# Antibody Fv variants against the Rrp4 S1 domain

The target is the S1 motif domain of exosome complex component Rrp4 from Methanothermus fervidus.

Target sequence: NDSVIGKVVDVKFARWIVDIRSPYSAILPVSEVIDKGKKNLEEIFGIGDTLFLKIIEVDEVKKVKLGLH

Starting Fv: VH: EVQLVQSGAEVKKPGESLKISCKGSGYNFANNDIGWVRQMPGKGLEWMGIIHIGFSLIRYSPSFQGQVTISADKSITTAYLQWSSLKASDTAMYYCARTYNDTSPYYDHWGQGTLVTVSS VL: DIVMTQTPLSSPVTLGQPASISCRSSQSLNLRIGYGGLYWLQQRPGQPPRLLIYEASNRLSGVPDRFSGSGAGTDFTLKISRVEAEDVGVYYCMQDDKSPDTFGGGTKVEIK

All structures and binding outcomes here come from computed models of the complex, not from measurements.

## The lysine contacts and the Phe13 patch

Design 1 adds H:Ile51Val/L:Tyr54Phe/L:Asp97Ser to the starting Fv, the initial template (H: and L: mark antibody chains, target residues are unprefixed, and each chain is numbered sequentially). H:Ile51 grazes Phe13, L:Tyr54 grazes Lys63, and L:Asp97 forms a salt bridge with Lys12. Predicted affinity is about unchanged, so the template stays. L:Ser97 keeps a backbone hydrogen bond to Lys12 without the bridge, suggesting that the charge is dispensable.

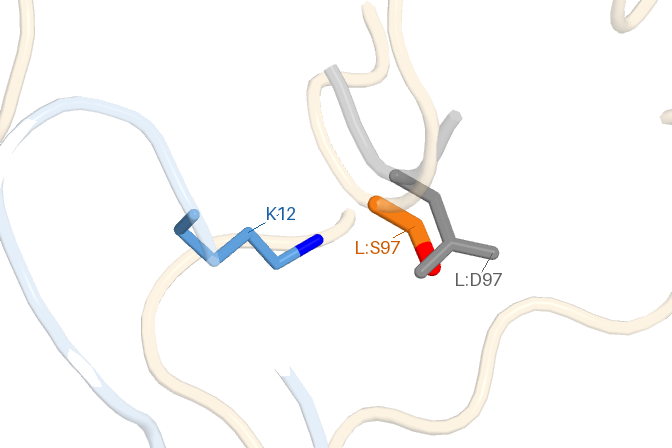
L:Asp97Ser beside Lys12, with the old side chain gray, the new one orange and the target blue. In every panel, a dashed line is a polar contact in that particular model; the description keeps to bonds found in a majority of the models.

Design 2, H:Asp33Gly/H:Asp102Lys/L:Tyr35Leu, replaces acids paired with Arg15 and Lys65 and a ring lying against Ile17, Ser25 and Ile27. The modelled hold is looser. No reliable pose emerges, but removing two acids and adding a lysine probably suits this basic surface poorly.

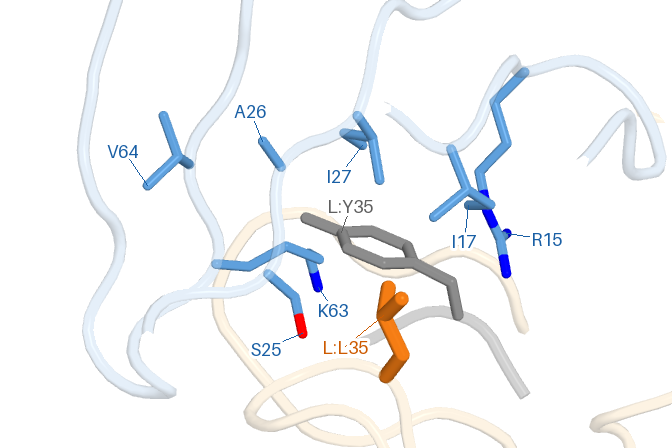
L:Tyr35Leu near Ile17, Ser25 and Ile27.

Design 3 is H:Ile51Met/H:His52Met/H:Asp102Val. H:Ile51 only brushes Phe13, whereas H:His52 rests on Phe13, Ala14 and Val30, and H:Asp102 pairs with Lys65. This Fv is expected to attach far less firmly. Its placement is uncertain, so lost histidine packing and a lost salt bridge are only possible causes.

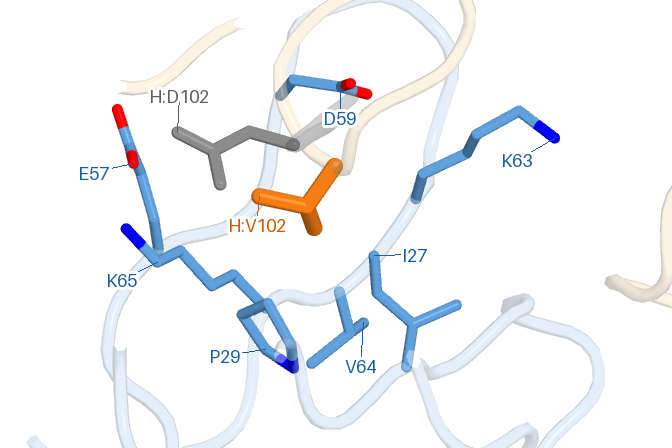
H:Asp102Val near Ile27, Pro29 and Lys65.

Design 4, H:His52Met/H:Phe55Gln/L:Gly34Tyr, changes the same histidine, a ring covering helical Val30 and Ser31, and a glycine skimming Ser25 and Lys63. Against the template, predicted binding is far worse, again without a dependable pose. The flexible replacements may cover the Phe13 and Val30 patch less well than the two CDR-H2 rings.

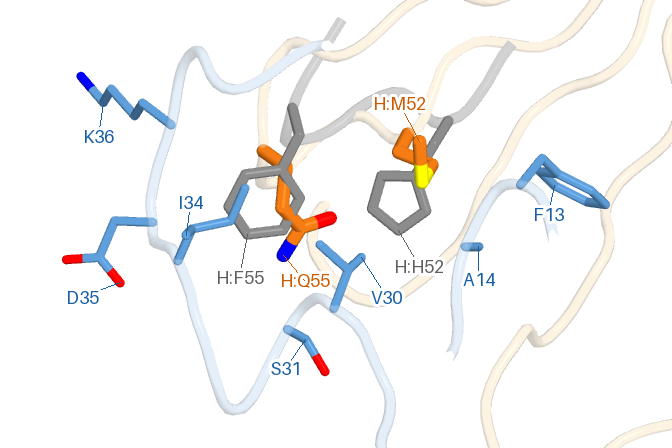
H:His52Met/H:Phe55Gln near Phe13, Val30 and Ser31.

## Around Lys63 and Arg15

Design 5 is H:Ile53Pro/H:Thr103Leu/L:Gly34Arg. H:Ile53 has no lasting contact, H:Thr103 meets Lys63 through packing and a backbone hydrogen bond, and L:Gly34 hardly reaches the target. The variant is predicted to bind far better and becomes the template. H:Leu103 spreads across Ile27, Asp59, Lys63, Val64 and Lys65, while L:Arg34 hydrogen-bonds to the backbone of Val61 and Lys62. Leucine plausibly buries nonpolar surface, including the lysine stems, and arginine's bonds may outweigh repulsion from Lys63. No mutation's share is isolated.

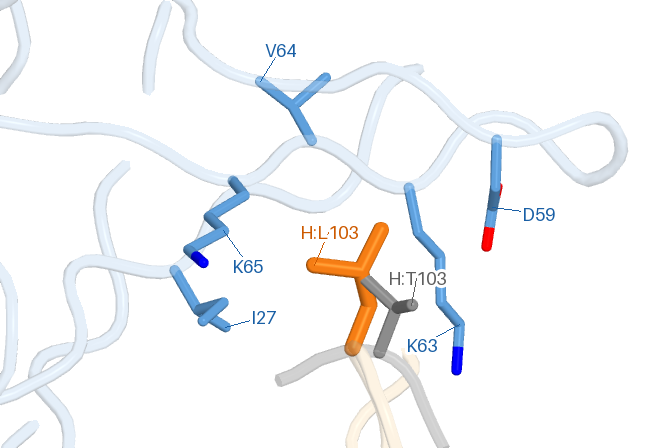
H:Thr103Leu among Ile27, Asp59, Lys63, Val64 and Lys65.

Design 6, H:Ile50Leu/H:Arg59Trp/H:Tyr100Glu, alters two residues bordering Phe13 and a tyrosine that now lies against Arg15 and hydrogen-bonds to it. The computed hold is much looser. H:Glu100 forms a salt bridge with Arg15, but the pose shifts and L:Arg34 loses its backbone bond to Lys63. The new pair apparently cannot offset the rearrangement.

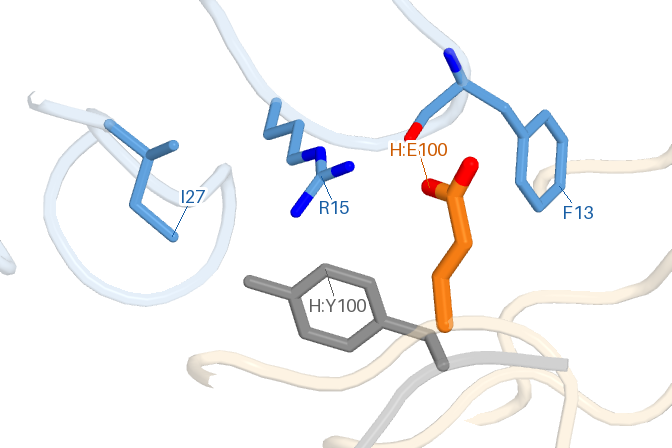
H:Tyr100Glu near Phe13, Arg15 and Ile27.

Design 7 is H:Asn32Ser/H:Asp102Glu/L:Asp97Glu. In this template only L:Asp97, paired with Lys12, makes steady contact among the three. The Fv is expected to attach about as firmly, and the template stays. The longer H:Glu102 reaches Pro29, Ser31 and Lys65, but H:Ser104 loses a bond to Lys63 and L:Ile33 leaves Ile17, so gains and losses may cancel.

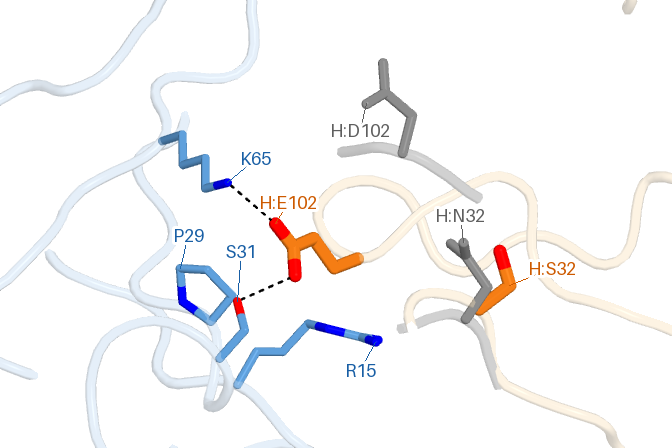
H:Asn32Ser/H:Asp102Glu with Pro29, Ser31 and Lys65, the template overlaid on the new pose.

Design 8, H:Tyr100His/H:Asp102Ile/L:Asp97Phe, replaces the tyrosine on Arg15, the unengaged aspartate and the acid at Lys12. Relative to the template, predicted binding is far worse. H:Ile102 touches Lys65, but H:His100 loses Arg15 and the Lys12 bridge disappears. Losing the tyrosine and two negative charges may together explain the result.

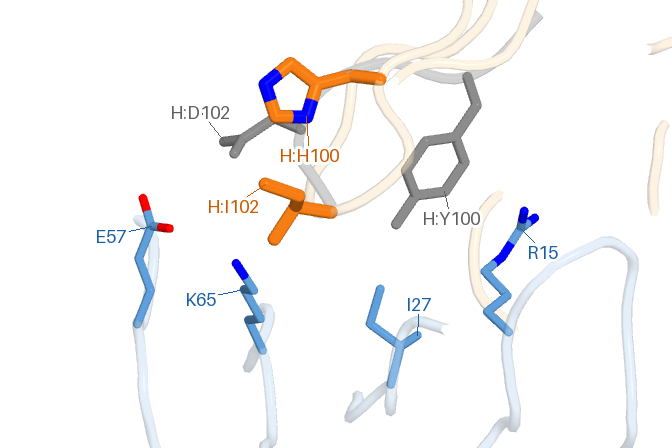
H:Tyr100His/H:Asp102Ile near Arg15 and Lys65.

Design 9, H:Asn101Asp/L:Arg34Gly/L:Ala56Val, removes the arginine bonded to Val61 and Lys62 and changes two residues without steady contacts. The variant is predicted to bind worse and is dropped. L:Gly34 cannot make those bonds, and H:Leu103 slips off Asp59 and Lys63. This suggests that the arginine contributes, although the other mutations may matter too.

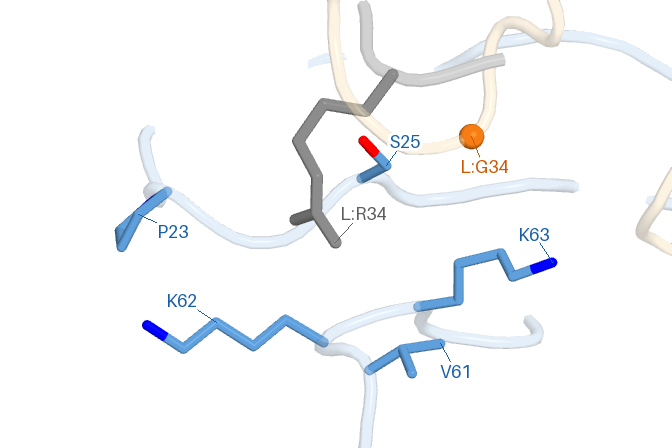
L:Arg34Gly near Val61, Lys62 and Lys63.

## The helix edge and the flanking loops

Design 10, H:Phe55Asn/H:Pro105Phe/L:Arg34Gly, removes that arginine along with the ring on Val30 and Ser31 and a proline lacking stable contact. Predicted affinity falls sharply. H:Phe105 meets Arg15, but the pose moves and the bridge from H:Asp33 to Arg15 breaks. The added bulk may displace the Fv, compounding the arginine's loss.

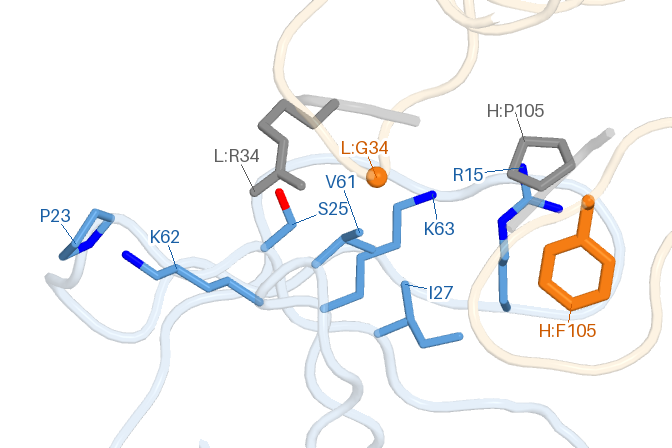
H:Pro105Phe/L:Arg34Gly with Arg15, Ser25 and Lys63.

Design 11, H:His52Leu/H:Asp102Tyr/L:Asp97Trp, exchanges the histidine on the Phe13 patch, the free aspartate and the acid at Lys12. The modelled hold is far looser. H:Tyr102 hydrogen-bonds to Lys65, but H:Leu52 retains only Phe13, and the Arg15 and Lys12 bridges are lost. Leucine, like methionine, may fit the histidine's site poorly.

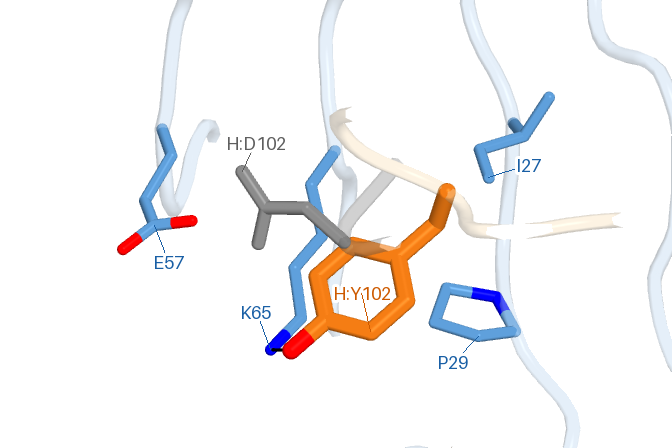
H:Asp102Tyr near Ile27, Pro29 and Lys65, the template overlaid on the new pose.

Design 12, H:Phe55Asp/H:Tyr100Gln/L:Glu55Asn, replaces the rings on Val30 and Arg15 and the acid paired with Lys63. This Fv is expected to attach much less firmly. H:Asp55 gains a bridge to Lys36 and a bond to the Ser31 backbone, while H:Gln100 scarcely reaches Arg15 and L:Asn55 releases Lys63. The new polar contacts seem to be worth less than those surrendered.

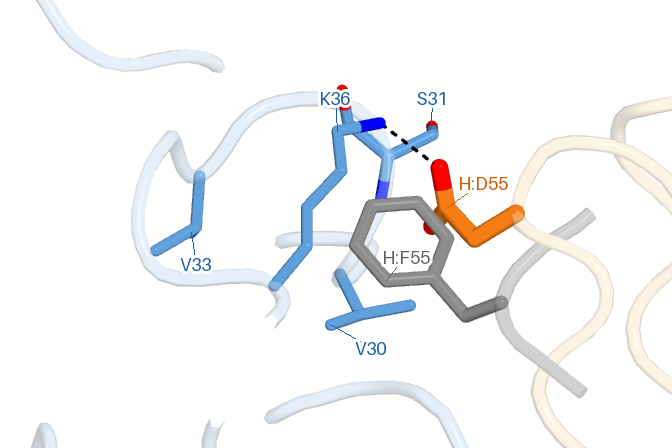
H:Phe55Asp near Val30, Ser31 and Lys36.

Design 13, H:Phe55Pro/H:Asp102Gly/L:Ile33Phe, changes the ring on the helix, the free aspartate and an isoleucine resting on Ile17. Against the template, computed binding is worse. L:Phe33 extends to Val9 and Asp19, but H:Pro55 touches only Val30. Reduced helix coverage and a more flexible CDR-H3 may outweigh the added packing.

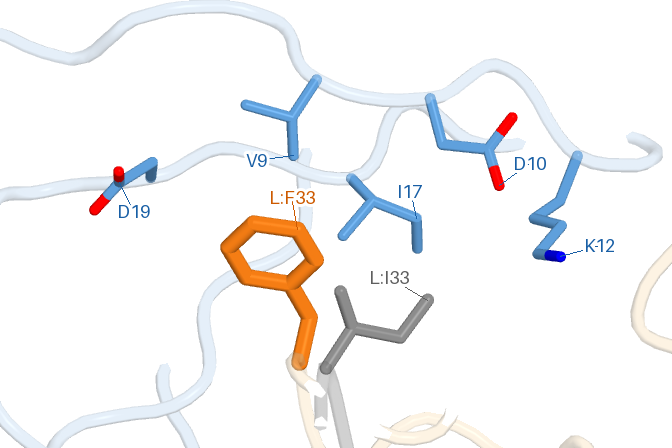
L:Ile33Phe near Val9, Ile17 and Asp19.

Design 14 is H:Leu57Thr/H:Leu103Glu/L:Arg34Glu. H:Leu57 covers Phe13, Ala14, Val30 and Lys39, H:Leu103 lies by Ile27 and Asp59, and L:Arg34 bonds to the target backbone. The variant is predicted to bind far worse and is dropped. No trustworthy pose results, but glutamate cannot donate arginine's hydrogen bonds, and at H:103 it would probably repel Asp59.

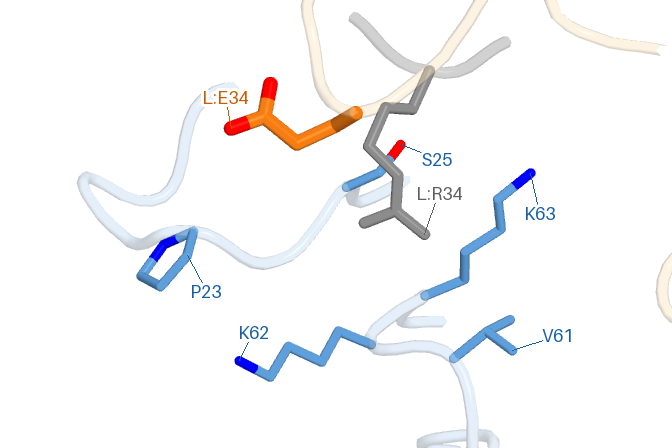
L:Arg34Glu near Val61, Lys62 and Lys63, the variant overlaid on the template's pose.

Design 15, H:Asp102Glu/L:Arg32Glu/L:Asp97Ser, changes two residues without steady contacts and the acid at Lys12. Predicted affinity rises, making this the template. H:Glu102 bridges to Lys65, touches Pro29 and hydrogen-bonds to Ser31, with a backbone bond to Arg15. L:Ser97 keeps its backbone bond to Lys12, L:Glu32 makes no steady contact, and L:Arg34 loses its bond to Val61. Since H:Glu102 and L:Ser97 each appear in neutral designs, contacts alone do not explain the gain. The charge reversal at L:32 may improve longer-range attraction to the basic site.

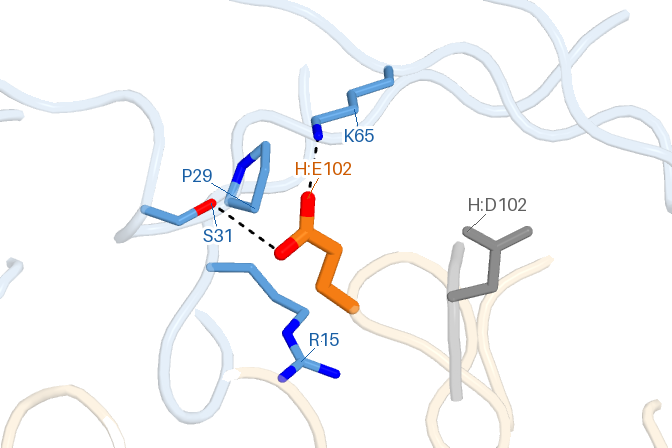
H:Asp102Glu with Arg15, Pro29, Ser31 and Lys65, the previous template overlaid on the new pose.

## The interface as a whole

Design 15 ranks best overall, with predicted binding far better than the start and a confidently modelled interface. It carries H:Ile53Pro/H:Asp102Glu/H:Thr103Leu/L:Arg32Glu/L:Gly34Arg/L:Asp97Ser.

Final Fv: VH: EVQLVQSGAEVKKPGESLKISCKGSGYNFANNDIGWVRQMPGKGLEWMGIIHPGFSLIRYSPSFQGQVTISADKSITTAYLQWSSLKASDTAMYYCARTYNELSPYYDHWGQGTLVTVSS VL: DIVMTQTPLSSPVTLGQPASISCRSSQSLNLEIRYGGLYWLQQRPGQPPRLLIYEASNRLSGVPDRFSGSGAGTDFTLKISRVEAEDVGVYYCMQDSKSPDTFGGGTKVEIK

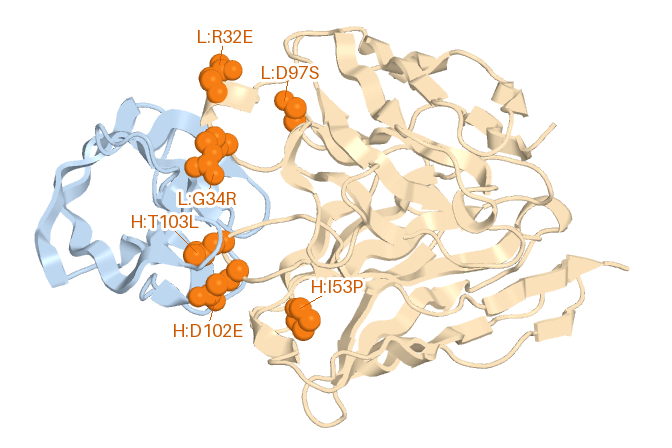
The final complex, with the target pale blue, the Fv pale orange and side chains that differ from the start as orange spheres.

Because mutations come in groups, preferences at single positions are inferences. The predictions favor leucine at H:103 against Ile27 and the lysine stems, together with arginine at L:34 beside the backbone around Lys63. They favor enclosing Phe13 and Val30 with H:Ile50, H:His52, H:Phe55, H:Leu57 and H:Arg59, and keeping tyrosines at H:100 and L:35 for packing and hydrogen bonding. Acids suit H:33, L:55 and H:102, opposite Arg15, Lys63 and Lys65 respectively, whereas serine suffices at L:97.

The predictions disfavor designs that trade the interface rings for smaller or more flexible side chains, add bulk at H:105, or place acids at H:103 and L:34. A new salt bridge is not expected to rescue a design that gives up established packing.